Mutational analysis of a minibinder against an ABM domain-containing protein

The target is an ABM domain-containing protein from an unclassified Mycolicibacterium.

Target sequence: MNMVTVLAHLRANRGEGEAVEQILTEIVSAARAFDGCIDVRVVRELDDSDQLVIIEKWRDRADFEKFAAVGAEHGPAAKLVKHLQKEPAIRFFEDANI

Starting binder sequence: NKELKEFVEKFTTALARFKENKDVEGYEEAREVYRQYFSYMKSLSDEAASDPDVQAVFNFLFFSLPAYAIRYNEVKAEKEANN

Modelled complex:
């Protein structure tokens, strides 16, 4: 069983990073409550609060895939669109075990 | 809404090719439809973007892609390794 790390990069419109963070609070809360979610945090780029990264750790890929499959029914993700310059960039990582 | 139905139909048809046949181009087409939908929503007024159907289509497209993203990356990497 291999932990999966997910990084989602969000580029907010100039000066709208705080608005994005407020919307993310609900999204992050849903992920944290989902069975198999180990940890979720949101970080801001130093000196650029309009660049955010969501860092998620999941017990395994199946847990993340279940969360994604049911997420279409919930949450305020659509609210992000008017505050972002472009769609979130999402990438997946396995633990290097070092 | 005719535009919303077209986005959903194009997305689901393309993604189904990946889900059923491991057609990596199907996934990539669905991702492009999602990107086009994102741009479409940004072009709308705040009132129009708040329409529940507009938001529901975004949530569907946005969450459906990552549900298959790891599988897509694996299939794509396998094809590249076999070249």

All structures and binding outcomes described here are computational predictions, and none has been measured.

1. The first candidate combines p.Ile70Trp and p.Glu74Asp in the binder's fourth helix and is predicted to bind worse than the starting design, which remains the incumbent. Trp70 keeps the isoleucine's contacts with target Arg61 and Phe92 and extends to Val4 and Phe64, while Asp74 preserves the salt bridge to Arg61. The contacts do not explain the decline, and neither mutation can be singled out.

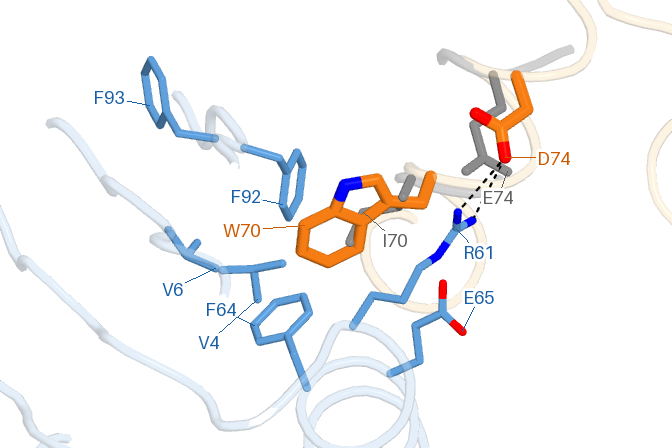
Mutations p.Ile70Trp and p.Glu74Asp near target Val4, Arg61, Phe64 and Phe92, with old side chains in gray, new ones in orange and target residues in blue. Dashes in these pictures mark polar contacts in a single prediction; only those that persist from model to model count as bonds in the text.

2. With p.Phe38Met, in the second helix, predicted affinity decreases. The phenylalanine lies against target Val81, Leu84, Lys86 and Glu87, whereas methionine retains only Lys86 and Glu87. Binder Phe62 also loses target Ile90. A slender, flexible chain probably covers the hydrophobic part of this site less well than a broad ring.

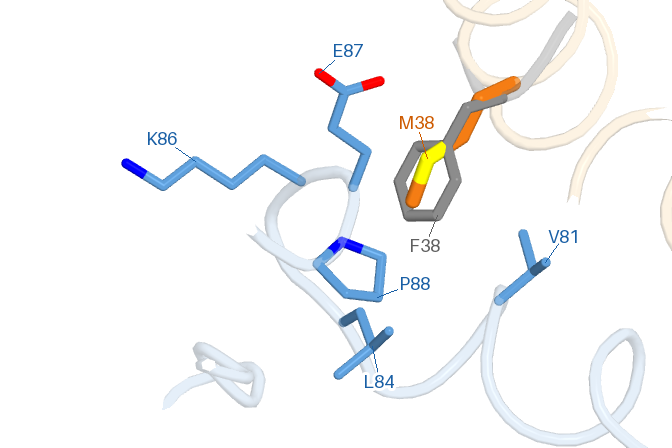
Mutation p.Phe38Met beside target Val81, Leu84, Lys86 and Glu87.

3. At the same position, p.Phe38Lys is computed to be strongly unfavorable. The candidate cannot be placed reliably on the target, so its contacts are unknown. A plausible cost is the introduction of a positive charge where the ring shielded target Val81 and Leu84, close to the similarly charged Lys86.

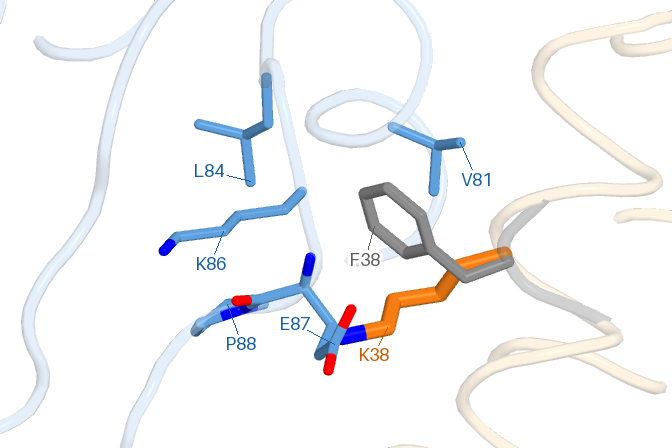
Mutation p.Phe38Lys, overlaid on the incumbent's pose, with target Val81, Leu84, Lys86 and Glu87.

4. The fourth-helix mutation p.Phe60Val leaves predicted affinity essentially unchanged and is not adopted. Both side chains only graze target Ala72, which suggests that this ring, despite its size, contributes little to the interface.

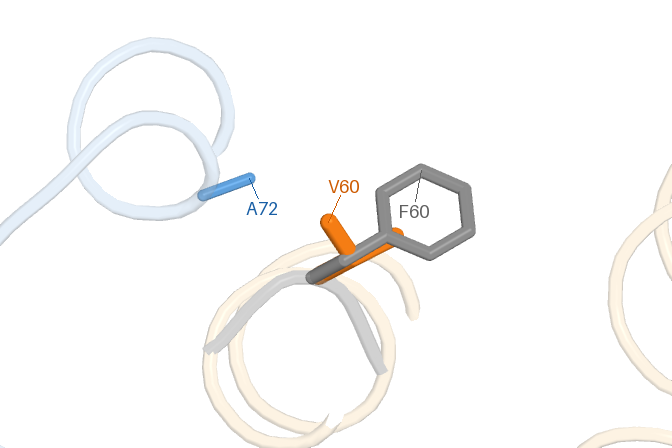
Mutation p.Phe60Val next to target Ala72.

5. A candidate carrying p.Phe38Glu and p.Phe62Glu is predicted to bind far worse. In the incumbent, Phe38 covers the target's Val81 and Leu84, and Phe62, on the fourth helix, rests against its Ala77, Pro88 and Ile90. The mutant has no dependable bound arrangement. Burying carboxylates on these nonpolar surfaces would be expensive, although the share of each mutation is unresolved.

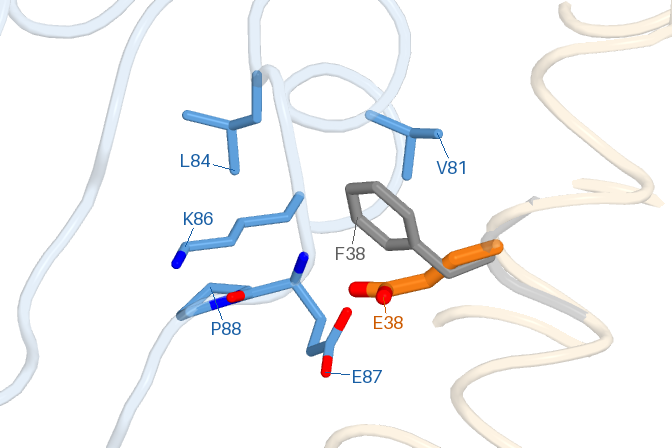
Mutation p.Phe38Glu, superimposed on the incumbent's pose, with target Val81, Leu84, Lys86 and Glu87.

6. Predicted affinity decreases sharply with p.Tyr34Ile and p.Phe63Met. Tyr34, in the second helix, leans on target Glu87, but the shorter isoleucine makes no consistent contact. On the fourth helix, Met63 keeps the phenylalanine's contacts with target Ala68, Gly71 and Ala72 and gives up Ala77. Either change could be responsible, and the incumbent stands.

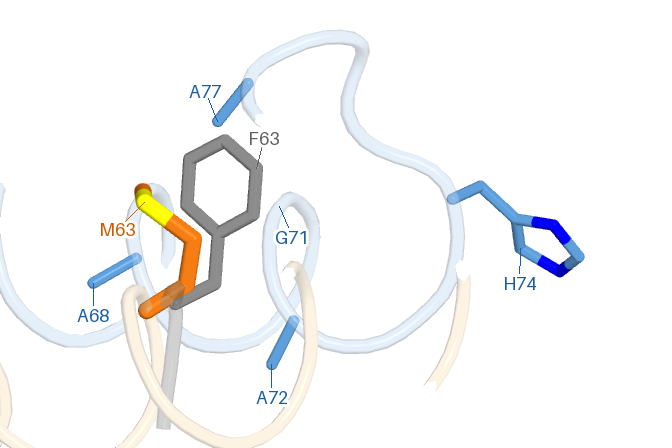
Mutation p.Phe63Met facing target Ala68, Gly71, Ala72 and Ala77.

7. The pair p.Gln55Glu and p.Phe63Gly, both in the fourth helix, is computed to be favorable, and this candidate becomes the incumbent. Glu55 maintains the contact with target Ala78 and adds a salt bridge to Lys79. Gly63 merely skims target Ala68, Ala69 and Gly71, where the ring made fuller contact. Target Ile90 now meets binder Pro66 instead of Phe62, and binder Arg71 lies near the like-charged target Arg61. The new charge pair may help, or removing the ring may let the helix settle differently; this comparison cannot distinguish the two.

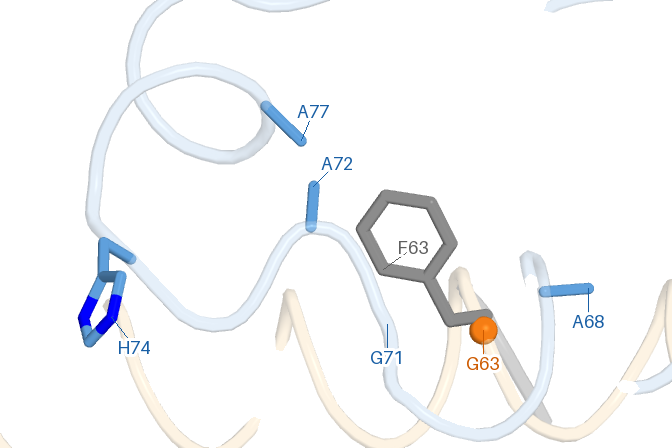
Mutation p.Phe63Gly opposite target Ala68, Gly71, Ala72 and Ala77.

8. Adding p.Leu44Met and p.Asn59Ala to the new incumbent decreases predicted affinity. Residue 44, in the loop after the second helix, keeps its backbone hydrogen bond to target Lys82. Asn59, in the fourth helix, touches target Ala72 and hydrogen-bonds to the backbone of Ala78, and alanine does neither. Nearby, binder Glu55, Phe58 and Phe62 lose target Lys79, Ala78 and Ala77, respectively. The pattern points toward position 59, though the mutations are not separated here.

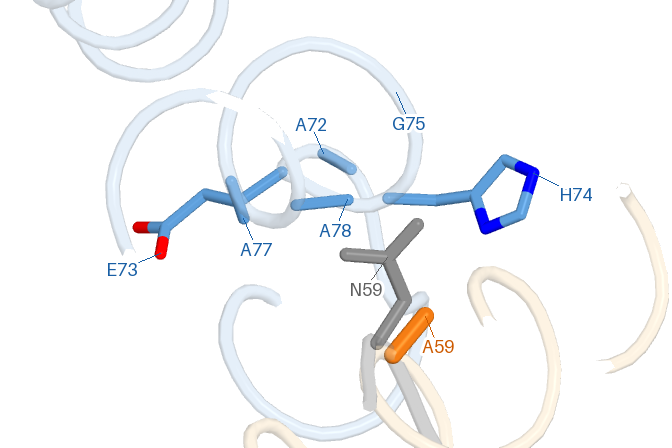
Mutation p.Asn59Ala near target Ala72, Gly75, Ala77 and Ala78.

9. The fourth-helix mutation p.Ala67Asn is predicted to bind much worse. Alanine sits against target Ala69, whereas Asn67 contacts Glu65 and forms a hydrogen bond involving its backbone with Arg61. Binder Arg71 loses its salt bridge to target Glu65, although it also moves away from Arg61. A larger, polar residue may disturb the close approach of the two helices, at a cost that several new contacts elsewhere do not repay.

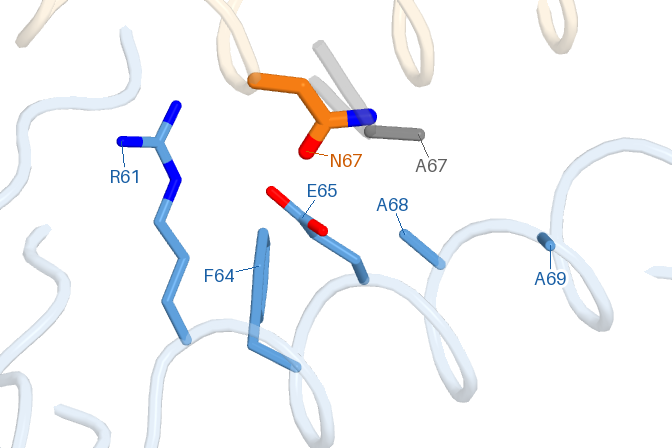
Mutation p.Ala67Asn with target Arg61, Glu65, Ala68 and Ala69.

10. One helical turn further along, p.Arg71Lys is computed to be neutral, so the incumbent is retained. Arginine forms a salt bridge with target Glu65 but also approaches the positive Arg61. Lysine drops the bridge and has only marginal contact with Arg61. The lost attraction and the eased repulsion may roughly cancel.

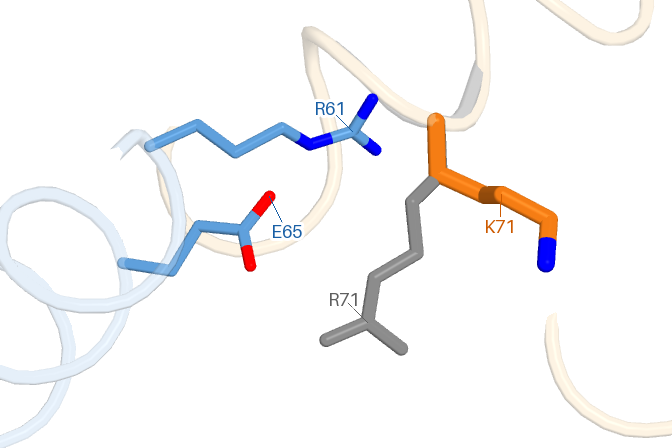
Mutation p.Arg71Lys beside target Arg61 and Glu65.

11. Together, p.Phe38Leu and p.Asn59His cause a large decrease in predicted affinity. The resulting complex is too uncertain for contacts to be assigned. Leucine offers less surface than the ring that spans target Val81, Leu84, Lys86 and Glu87, and histidine may be unable to reproduce the asparagine's hydrogen bond to the backbone of target Ala78. Both explanations remain conjecture.

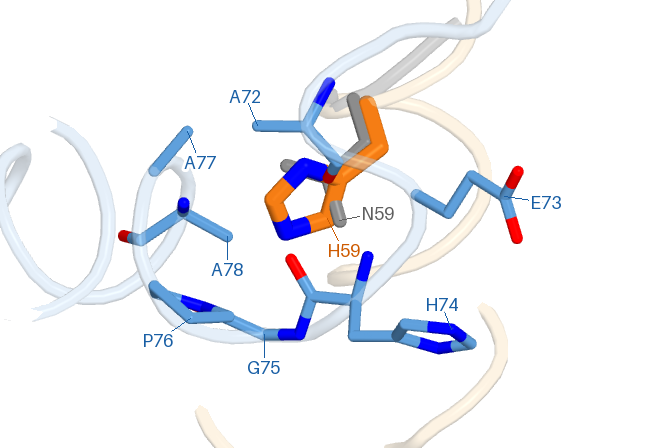
Mutation p.Asn59His, placed on the incumbent's pose, with target Ala72, Gly75, Ala77 and Ala78.

12. The combination of p.Arg35Tyr and p.Ile70Val is computed to be highly unfavorable. In the second helix, Tyr35 still touches target Glu87 but, being uncharged, cannot keep the arginine's salt bridge. Val70 still meets target Arg61 and Phe92 with a smaller side chain. Binder Lys42 also loses its backbone hydrogen bond to target Lys82. The missing charge and the reduced bulk could each contribute.

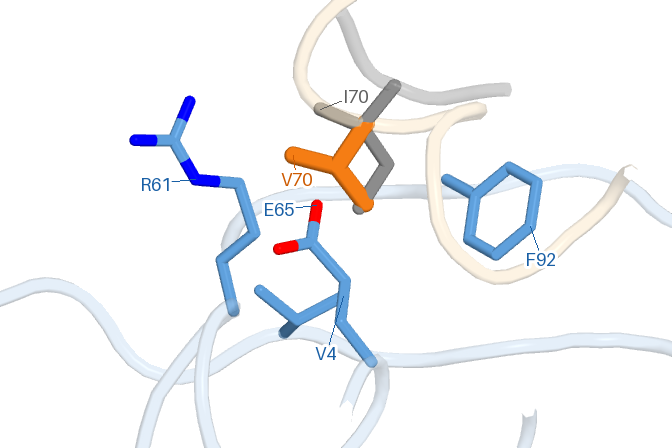
Mutation p.Ile70Val near target Val4, Arg61 and Phe92.

13. On its own, p.Ile70Ala is predicted to bind far worse. Alanine retains target Arg61 but no longer reaches Phe92. Further away, binder Lys42 and Leu44 lose their backbone hydrogen bonds to target Lys82, and binder Asp46 loses its salt bridge to the same residue. Sufficient hydrophobic bulk at position 70 therefore seems to help seat the whole binder, although the tryptophan in candidate 1 cautions against assuming that larger is always better.

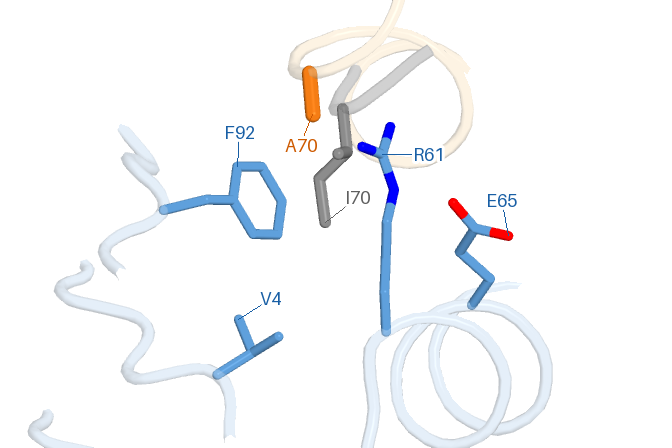
Mutation p.Ile70Ala with target Val4, Arg61 and Phe92.

14. Predicted affinity decreases markedly with p.Asn59Leu. Leucine contacts target Ala72 and Ala77 but has no amide to hydrogen-bond with the backbone of Ala78. Binder Glu55 takes up a bond to that backbone and loses its bridge to Lys79, while binder Phe58 and Phe62 lose Ala78 and Ala77. The same losses appear in candidate 8, suggesting that the asparagine holds the surrounding interface in register.

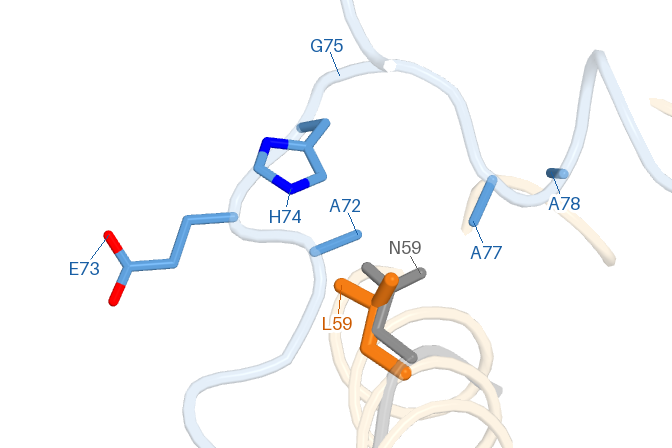
Mutation p.Asn59Leu among target Ala72, Gly75, Ala77 and Ala78.

15. The loop mutation p.Leu44Asp is computed to be very unfavorable. Leu44 engages target Lys82 through its backbone, yet aspartate loses this bond, which methionine preserves in candidate 8. Binder Lys42 also loses its contact with target Val81 and its own backbone bond to Lys82. A hydrophobic side chain at position 44 may support the loop's shape and so present the backbone to the target.

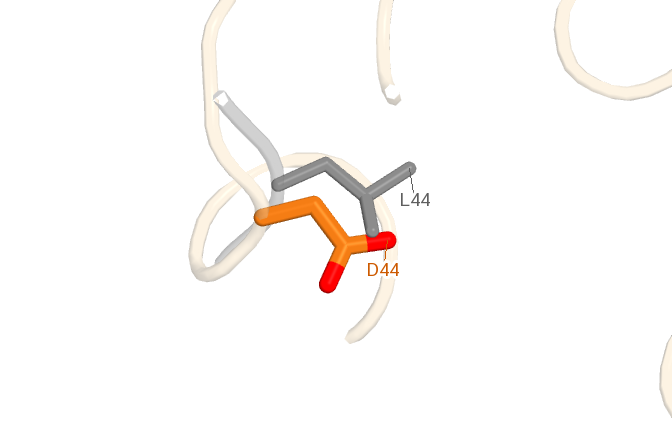
Mutation p.Leu44Asp, with no target residue near enough to be drawn.

16. With p.Pro66Leu, in the fourth helix, predicted affinity increases, and the candidate replaces the incumbent. Leucine meets the same target residues as proline, Phe64 and Ile90. Binder Phe62 regains target Ile90, while Phe38 loses Leu84. The restored contact is unlikely to be the whole explanation, since it also appears in candidates 9, 12 and 13. Leucine may fill the hydrophobic site more completely, and it supplies the backbone NH that proline lacks, which could regularize the helix.

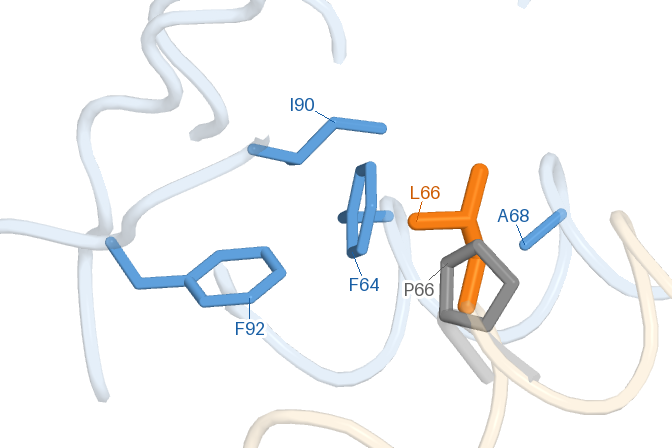
Mutation p.Pro66Leu against target Phe64, Ala68, Ile90 and Phe92.

17. A candidate with p.Phe62Val and p.Ala69Val is predicted to bind worse than this incumbent. Phe62 spans target Ala77, Pro88 and Ile90, but valine only brushes Ala77. Further along the fourth helix, Val69 touches target Phe92 as alanine does. Loss of the ring's hydrophobic coverage is the likelier cause, although the pairing prevents a firm attribution.

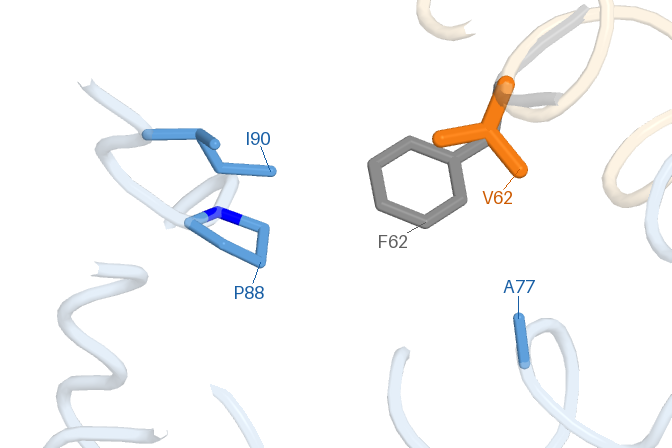
Mutation p.Phe62Val facing target Ala77, Pro88 and Ile90.

18. Predicted affinity holds steady with p.Ser64Val and p.Ile70Met, which are not carried forward. Binder position 64, in the fourth helix, is peripheral to target Ala72 with either side chain. Met70 keeps the isoleucine's contacts with target Arg61, Phe64 and Phe92 and adds Val4. Position 70 thus appears to tolerate another aliphatic residue of similar size, with no evident benefit from the extra reach.

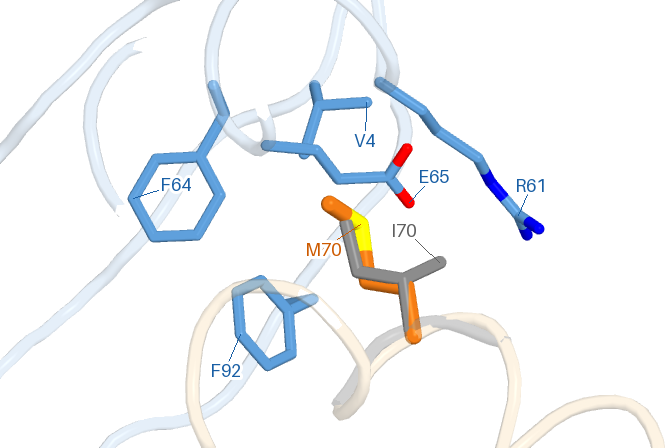
Mutation p.Ile70Met near target Val4, Arg61, Phe64 and Phe92.

19. The reversion p.Glu55Gln is computed to make little difference, and the incumbent keeps its glutamate. Glutamine preserves the contact with target Ala78 but forfeits the salt bridge to Lys79, so that bridge appears dispensable. This points to p.Phe63Gly as the main source of the gain in candidate 7, with the reservation that the present comparison includes Leu66.

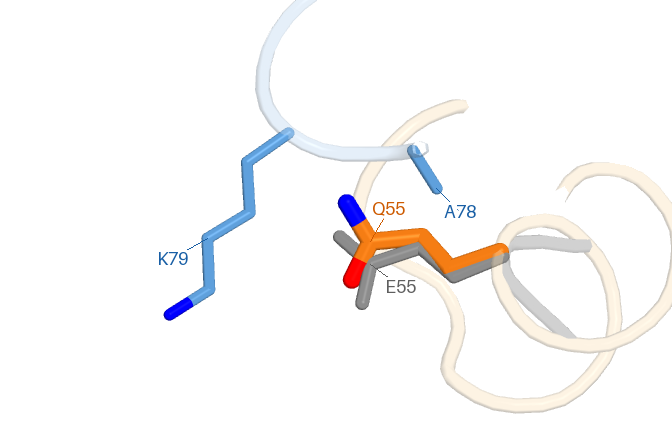
Mutation p.Glu55Gln beside target Ala78 and Lys79.

The best design overall is candidate 16, which carries p.Gln55Glu, p.Phe63Gly and p.Pro66Leu. It is predicted to bind far better than the starting design, and its interface is modelled with confidence.

Final binder sequence: NKELKEFVEKFTTALARFKENKDVEGYEEAREVYRQYFSYMKSLSDEAASDPDVEAVFNFLFGSLLAYAIRYNEVKAEKEANN

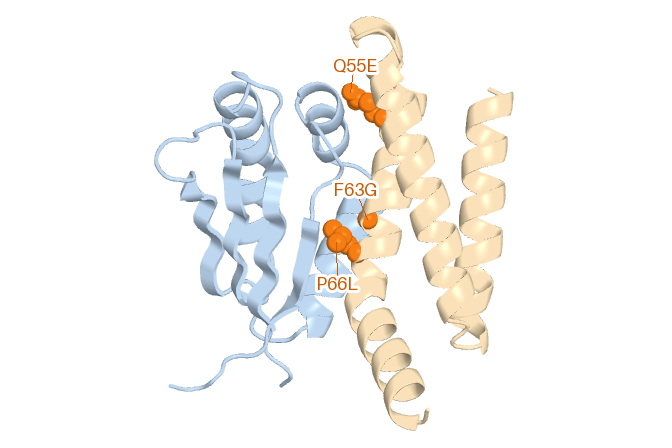
The whole final complex, with the target in pale blue, the binder in pale orange and the side chains that differ from the start as orange spheres.

The predictions favor a binder that covers the target's hydrophobic surface with well-matched side chains. Binder Phe38 lies over target Val81, Lys86 and Glu87, and binder Phe62 over Ala77, Pro88 and Ile90; no candidate replacing either ring matches its incumbent. Leucine is preferred to proline at binder position 66, against target Phe64 and Ile90, and isoleucine or methionine suits position 70, beside target Arg61 and Phe92. Where the binder passes target Ala68, Ala69 and Gly71, small residues are favored: alanine at 67 and, on less direct evidence, glycine at 63.

Among the polar interactions, the predictions favor keeping binder Asn59 bonded to the backbone of target Ala78, and a hydrophobic residue at 44 in the loop that engages target Lys82. Binder Tyr34 and Arg35, at target Glu87, are prudent to retain, although each is changed only alongside another mutation. The salt bridges from binder positions 55 and 71 appear optional, and the peripheral positions 60 and 64 accept valine. The changes to avoid are charges at 38 or 44 and probably 62, a larger polar residue at 67, loss of the amide at 59, and too little bulk at 70.